A loop histidine of the target, a DUF1934 domain-containing protein from Prevotellamassilia, lay against the starting nanobody, surrounded by framework and CDR residues. Beside it ran a largely hydrophobic stretch of the target's strands. All structures and binding effects reported here were predicted, not measured. Numbering is sequential along each chain, not by an antibody scheme.

Target: MKKIKIESSLLTHTEHGEERIENQTEGHCEVGEHGVRLTFDELEENRHTVWVIADGLAECRRSGDVTSRFVFVPQRMLEAPYVIHGQTLPMQLYTHALSLKLSPKGGRCEIRYTLLQGGQAVADNHLELRFTFL

Starting nanobody: QVQLAESGGGLVQPGGSLRLSCSASGGIDNINSVGWYRQAPGKQRELVASIMDLGGVTTNYADSVKGRFTISRDNVEKRVYLEMNNLKPEDTAVYYCNADRYMRSYWGQGTQVTVSS

Here is the predicted structure of the unmutated complex.
Amino acid sequence: MKKIKIESSLLTHTEHGEERIENQTEGHCEVGEHGVRLTFDELEENRHTVWVIADGLAECRRSGDVTSRFVFVPQRMLEAPYVIHGQTLPMQLYTHALSLKLSPKGGRCEIRYTLLQGGQAVADNHLELRFTFL
Amino acid sequence: QVQLAESGGGLVQPGGSLRLSCSASGGIDNINSVGWYRQAPGKQRELVASIMDLGGVTTNYADSVKGRFTISRDNVEKRVYLEMNNLKPEDTAVYYCNADRYMRSYWGQGTQVTVSS
Repeated sequence: MKKIKIESSLLTHTEHGEERIENQTEGHCEVGEHGVRLTFDELEENRHTVWVIADGLAECRRSGDVTSRFVFVPQRMLEAPYVIHGQTLPMQLYTHALSLKLSPKGGRCEIRYTLLQGGQAVADNHLELRFTFL
Repeated sequence: QVQLAESGGGLVQPGGSLRLSCSASGGIDNINSVGWYRQAPGKQRELVASIMDLGGVTTNYADSVKGRFTISRDNVEKRVYLEMNNLKPEDTAVYYCNADRYMRSYWGQGTQVTVSS
């Protein structure tokens, strides 16, 4: 496992407009033959996050105040179970595009996806994750 | 970005009542779930009540507040309320509202509730 700096940028577009959310933290990375596993905590949010990212597939699991499992497969609509406030919010996501670019110094993941609630699109999202070996 | 504001805290004697209010900048129309949390000094933050509105309203309460606290949502005033009755010294804490909009969570800055003789 290698220590990393993780930077995220989420651009989200809803019926209420556009918002960009940026965060950075530190975490750990395991590099495999076909992808990476990223692990980090966001203490103010009481949130532990695990990403597993490969070509054509990404998975994000979160725990703490939120429990969720999001799976990203290009051109697929998948259930996105999401528990907050002690209750399940039934959500789905459709992944438009997923890319992972690795280098000796780290990597970059981009995901474009749509969130759905009750089968209705509610947000269009562009996520960038960048990690750098420390 | 959504900013939340809590109000209605204060000092009250045991057995008294307070009503907390949570509002959001830009409105709350597409906020599906709101939770009220509390944190006493030296303790972990805990969820005390929540309200979710997905074509029907469901509420949850921590066992320690059932029957004393009521959470509600007012769609005209665009607010979520926590009515707290029969307050006890153990209810003393900073109370925070947390809103979830499209899998994004937002916190208020908190309001102090103190129950003391």

Every mutation was made in the binder, and each mutant was compared with the baseline, the best design up to that point.

D29S and N30G altered CDR1, where Asp29 had no stable contact and Asn30 hydrogen-bonded to target His16. Computed binding was essentially unchanged, and the baseline was kept. Ser29 bonded to target Glu15 and binder Arg101 met His16, perhaps compensating for Gly30, which only grazed it.

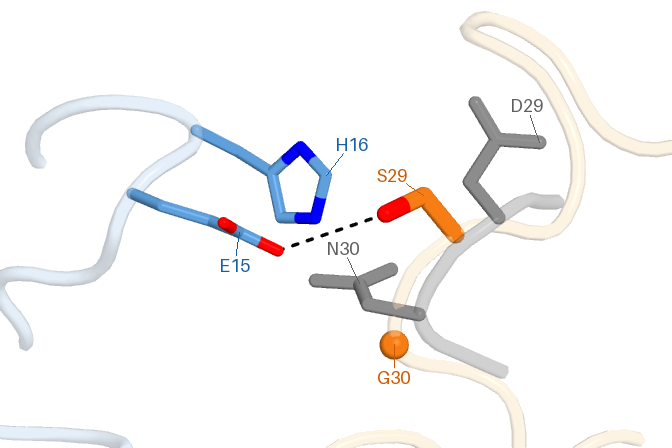
D29S and N30G near target Glu15 and His16, with old side chains gray, new ones orange and target residues blue. These views use one predicted model apiece and draw its polar contacts as dashes; the discussion ignores those that don't recur across predictions.

N98V replaced a CDR3 asparagine that hydrogen-bonded to target His85 through both backbone and side chain. The mutant underperformed in silico. Val98 merely rested against the histidine, and binder Ser33 lost its bond to it, although Tyr37 gained one. The imidazole probably needed a polar partner here.

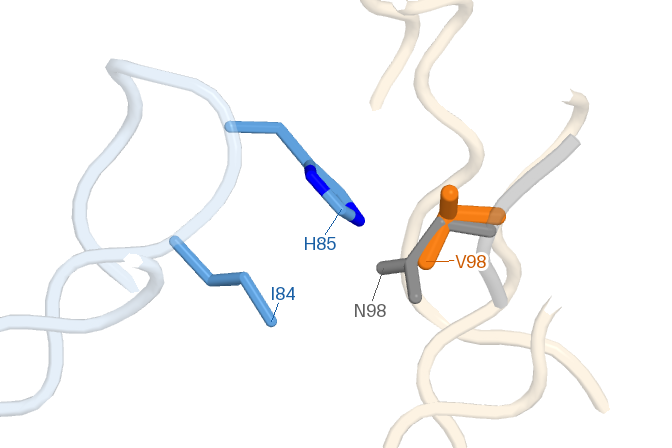
N98V beside target Ile84 and His85.

D100F changed the CDR3 aspartate that hydrogen-bonded to target Tyr82 and lay against Ile84. Computed binding went down. Phe100 kept both neighbors and reached target Leu89 but lacked the bond, suggesting that the polar contact was worth more than added hydrophobic surface.

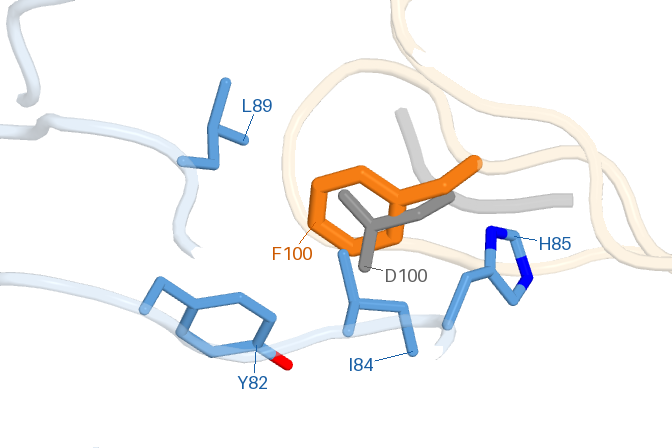
D100F among target Tyr82, Ile84, His85 and Leu89.

G35D was paired with Y106Q. In CDR1, the Gly35 backbone bonded to target His85, while Tyr106 in CDR3 brushed target Glu19. The calculation strongly disfavored the pair, and no reliable binding mode emerged. An aspartate may have crowded the histidine, but the two mutations were not separated.

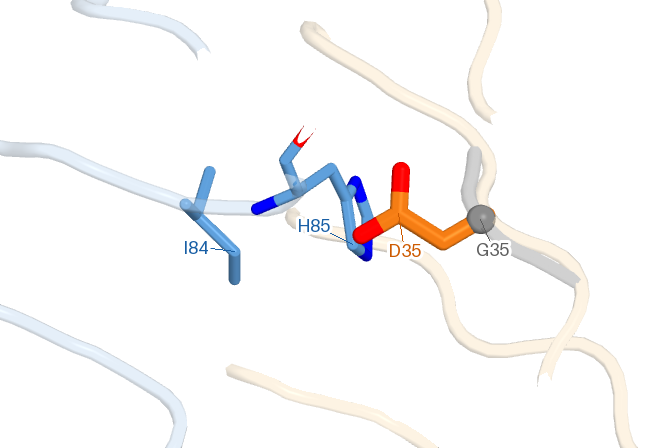
G35D near target Ile84 and His85, with the mutant overlaid on the earlier pose.

M103V shortened a CDR3 side chain lying on target Phe70, Tyr82, Met91 and Leu115. The mutant performed about as well as the baseline in silico and was not adopted. Valine reached the same hydrophobic patch, so methionine's length appeared dispensable.

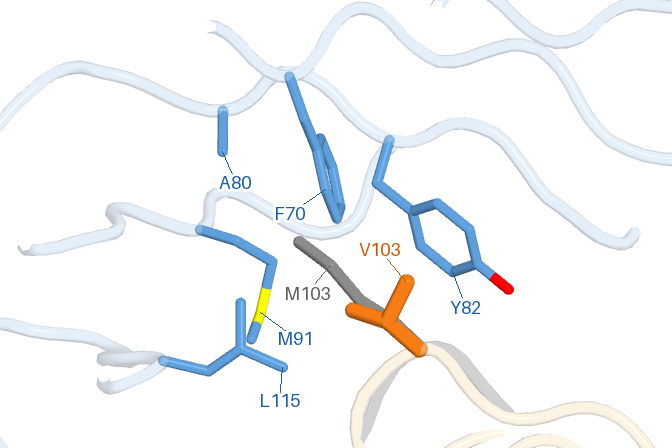
M103V at target Phe70, Tyr82, Met91 and Leu115.

L54Y replaced a CDR2 leucine that touched only target Leu89. Computed binding went up, and this mutant became the baseline. Tyr54 extended across Leu89 to target Pro90 and Gln117, while binder Asn32 met Leu89 and Arg101 met target His16. Aromatic rings stack well on proline, and the broader coverage plausibly explained the gain.

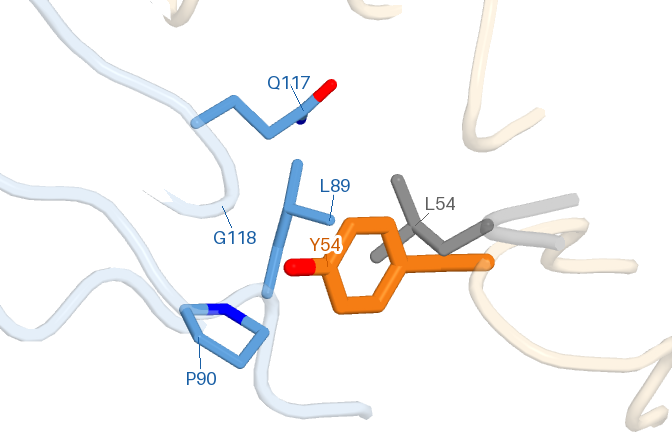
L54Y beside target Leu89, Pro90 and Gln117.

G35Y was combined with Y102S. Gly35 now lay just within reach of target His85, and Tyr102 in CDR3 rested on target Thr14 and Val122. The mutant underperformed severely in silico, and its position on the target was uncertain. Bulk beside the histidine, loss of the Tyr102 ring, or both could have been responsible.

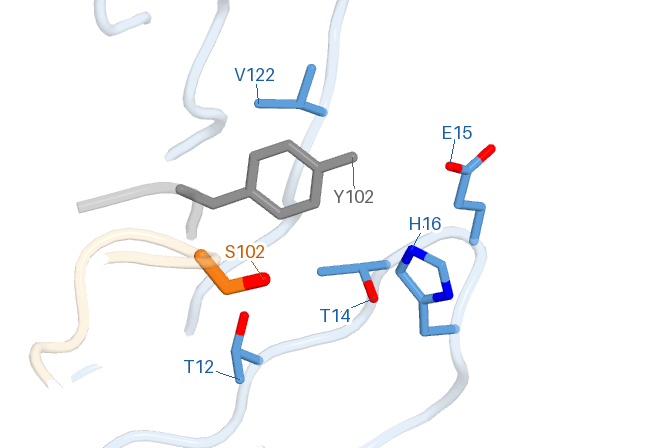
Y102S near target Thr14 and Val122, with the mutant overlaid on the earlier pose.

N30L and Y106N replaced the asparagine bonded to target Glu15 and His16 and the tyrosine at the fringe of Glu19. The calculation disfavored this combination. Neither new residue held a contact, and binder Gln1 left Glu19, which formed a salt bridge with Arg101 instead. Leucine's side chain cannot hydrogen-bond to that polar loop, though Y106N may have shared the blame.

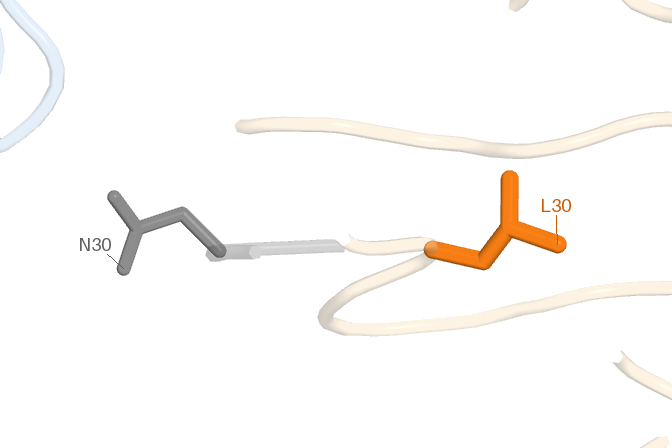
N30L, with the old binder overlaid on the new pose and no target residue near enough to draw.

Y102W enlarged the ring that lay on target Thr14 and Val122. Computed binding went down. Trp102 kept those contacts and added target Gln117, but binder Arg101 came off His16 and Gln1 loosened from Glu19. The larger ring may have unsettled its neighbors.

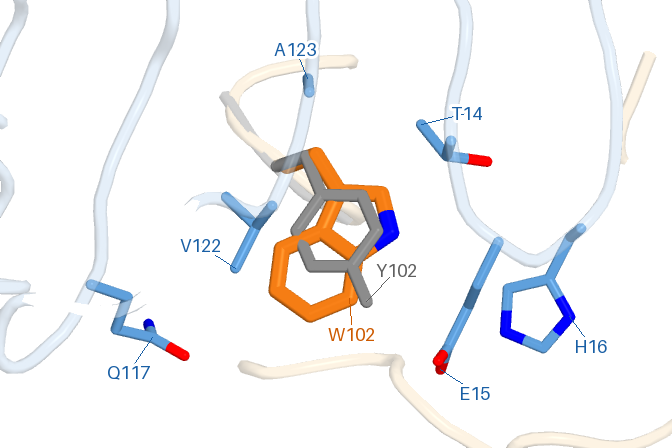
Y102W among target Thr14, Gln117 and Val122.

M52Y was introduced with Y102E. Met52 in CDR2 covered target Gln87, Thr88 and Leu89, and Tyr102 covered Thr14 and Val122. Computed binding went down sharply. Tyr52 retained Gln87 and Leu89, Glu102 retained only Thr14, and binder Arg45 lost its salt bridge to target Asp65. A charge probably suited the valine surface poorly, but a cost from Tyr52 could not be excluded.

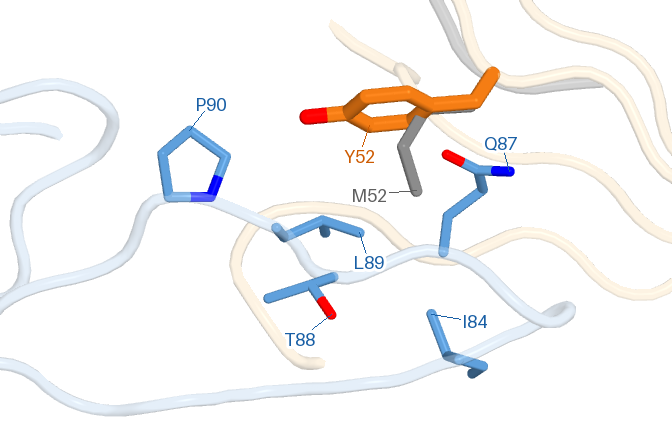
M52Y beside target Gln87, Thr88 and Leu89.

I28L and M52F changed a CDR1 isoleucine with no lasting contact and the methionine on target Gln87, Thr88 and Leu89. The mutant outperformed the baseline in silico, and both mutations were carried forward. Leu28 remained off the interface, while Phe52 lay on Gln87 and Leu89. Binder Tyr37 gained contact with target Asp65 and the Met103 backbone bonded to Tyr82, whereas Ser50 and Thr58 lost their bonds to Gln87. A ring against Leu89 could have helped, but neither mutation was tested alone.

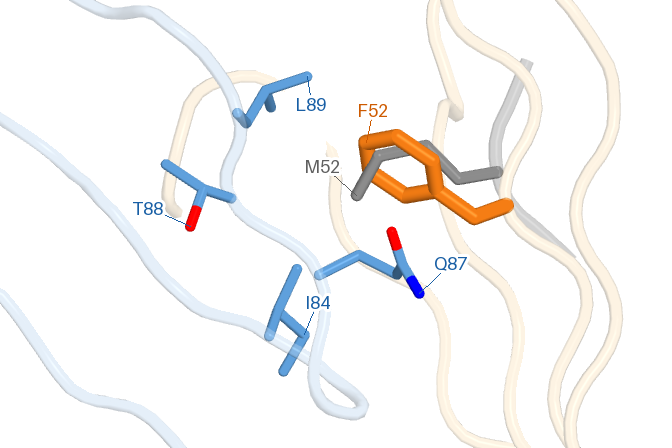
M52F beside target Gln87, Thr88 and Leu89.

M103A trimmed the methionine that contacted target Phe70, Tyr82, Met91 and Leu115 and whose backbone bonded to Tyr82. The calculation favored this mutant, which became the baseline. Ala103 touched only Tyr82, so the contacts did not explain the gain. A small residue may have let CDR3 settle more easily.

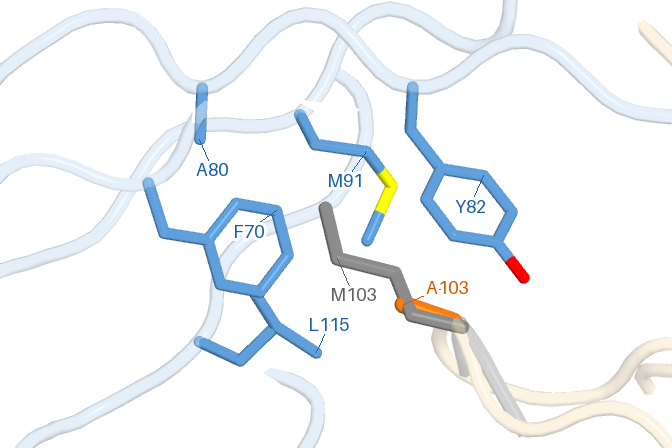
M103A facing target Phe70, Tyr82, Met91 and Leu115.

R101S removed the CDR3 arginine lying against target His16. The mutant underperformed by a wide margin in silico. Ser101 found no steady partner and the nanobody shifted, breaking the bonds from binder Asn30 to Glu15 and His16 and from Gln1 to Glu19. The arginine may have held this edge of the interface in place.

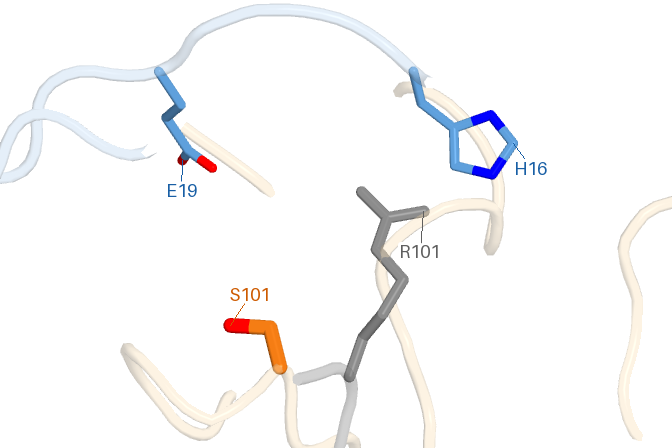
R101S near target His16 and Glu19.

A103I put a branched side chain where alanine touched only target Tyr82. Computed binding went down, even though Ile103 regained Phe70, Met91, Leu115 and the backbone bond to Tyr82. Together with the methionine and valine results, this suggested that filling the patch brought no net benefit.

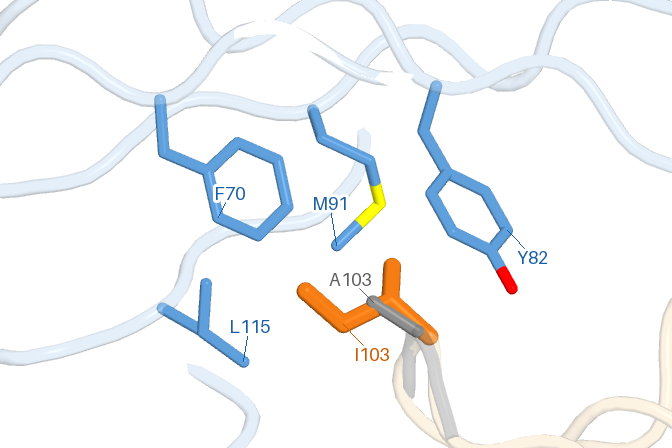
A103I at target Phe70, Tyr82, Met91 and Leu115.

R101N substituted an amide for the arginine on target His16. It was strongly disfavored by the calculation. Asn101 only skimmed target Glu19, the nanobody moved, and the same Asn30 and Gln1 bonds were lost as with serine. Polarity alone seemed insufficient, pointing to arginine's reach or its charge near the target's glutamates.

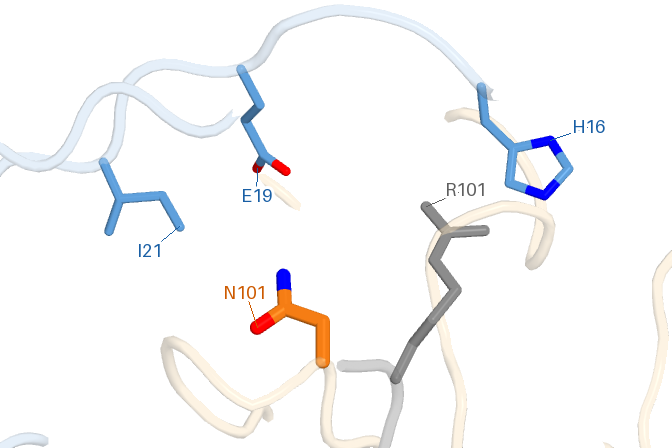
R101N near target His16, Glu19 and Ile21.

Y102M and R104Y altered CDR3, where Tyr102 lay on target Thr14, His16 and Val122, and Arg104 on target Ile21. Computed binding went down steeply. In a displaced pose, Met102 moved to target Phe70, Tyr82 and Leu115 and bonded to Arg62 through its backbone, while Tyr104 met target Asn23. Either mutation could have pulled the loop out of register.

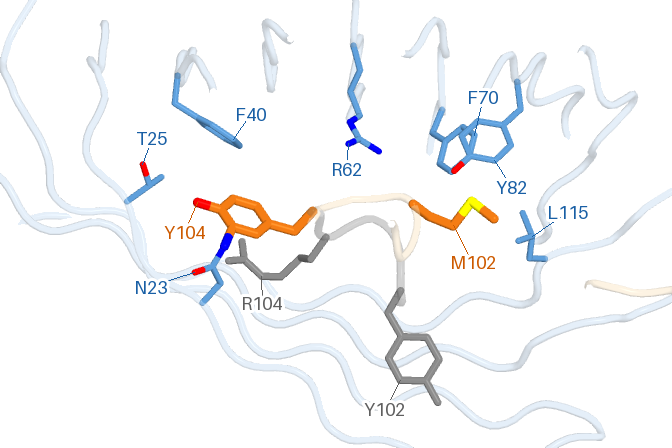
Y102M and R104Y near target Asn23, Arg62, Phe70, Tyr82 and Leu115, with the old binder overlaid on the new pose.

N30S shortened the residue hydrogen-bonded to target Glu15 and His16. The calculation showed no clear preference, and the baseline stood. Ser30 kept both bonds, so a small hydroxyl apparently served as well as the amide.

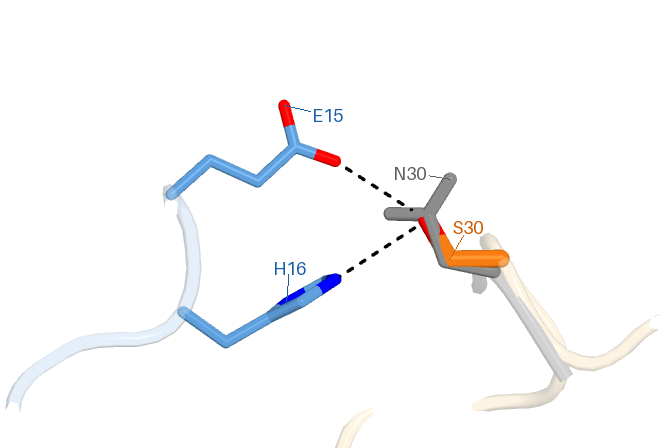
N30S beside target Glu15 and His16.

The best design overall carried I28L, M52F, L54Y and M103A. It far outperformed the starting nanobody in silico, and its interface was predicted with confidence.

Final nanobody: QVQLAESGGGLVQPGGSLRLSCSASGGLDNINSVGWYRQAPGKQRELVASIFDYGGVTTNYADSVKGRFTISRDNVEKRVYLEMNNLKPEDTAVYYCNADRYARSYWGQGTQVTVSS

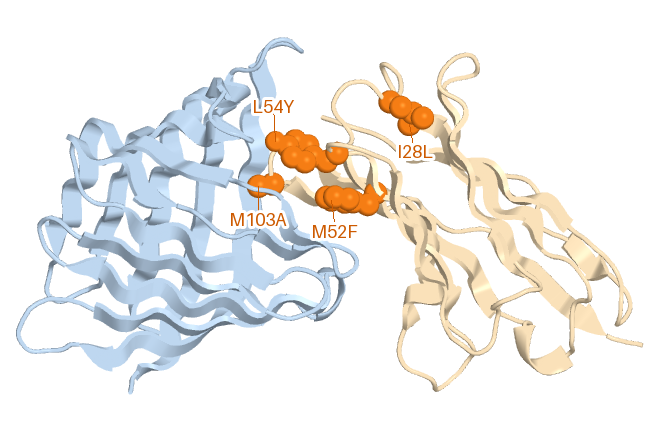
The final complex, with the target pale blue, the binder pale orange and side chains that differ from the start as orange spheres.

The predictions favored a binder that enclosed target His85 with polar Ser33 and Asn98, backed by Tyr37, Leu47 and Ser50, and that kept Asp100 bonded to target Tyr82. Framework Arg45 paired with target Asp65 in the final model. Aromatic CDR2 residues suited the surface around target Leu89 and Pro90, clearly for Tyr54 and less certainly for Phe52. Along the target loop from Thr14 to His16, the calculation preferred Arg101 and Tyr102 and accepted either asparagine or serine at binder position 30. Alanine did best at binder position 103, despite the hydrophobic patch facing it.

The predictions argued against trading the hydrogen bonds of Asn98 or Asp100 for hydrophobic contact, shortening Arg101, or enlarging Ala103 or Tyr102. Side chains at Gly35 and non-aromatic replacements of Tyr102 also fared badly, although these were tested only alongside other mutations.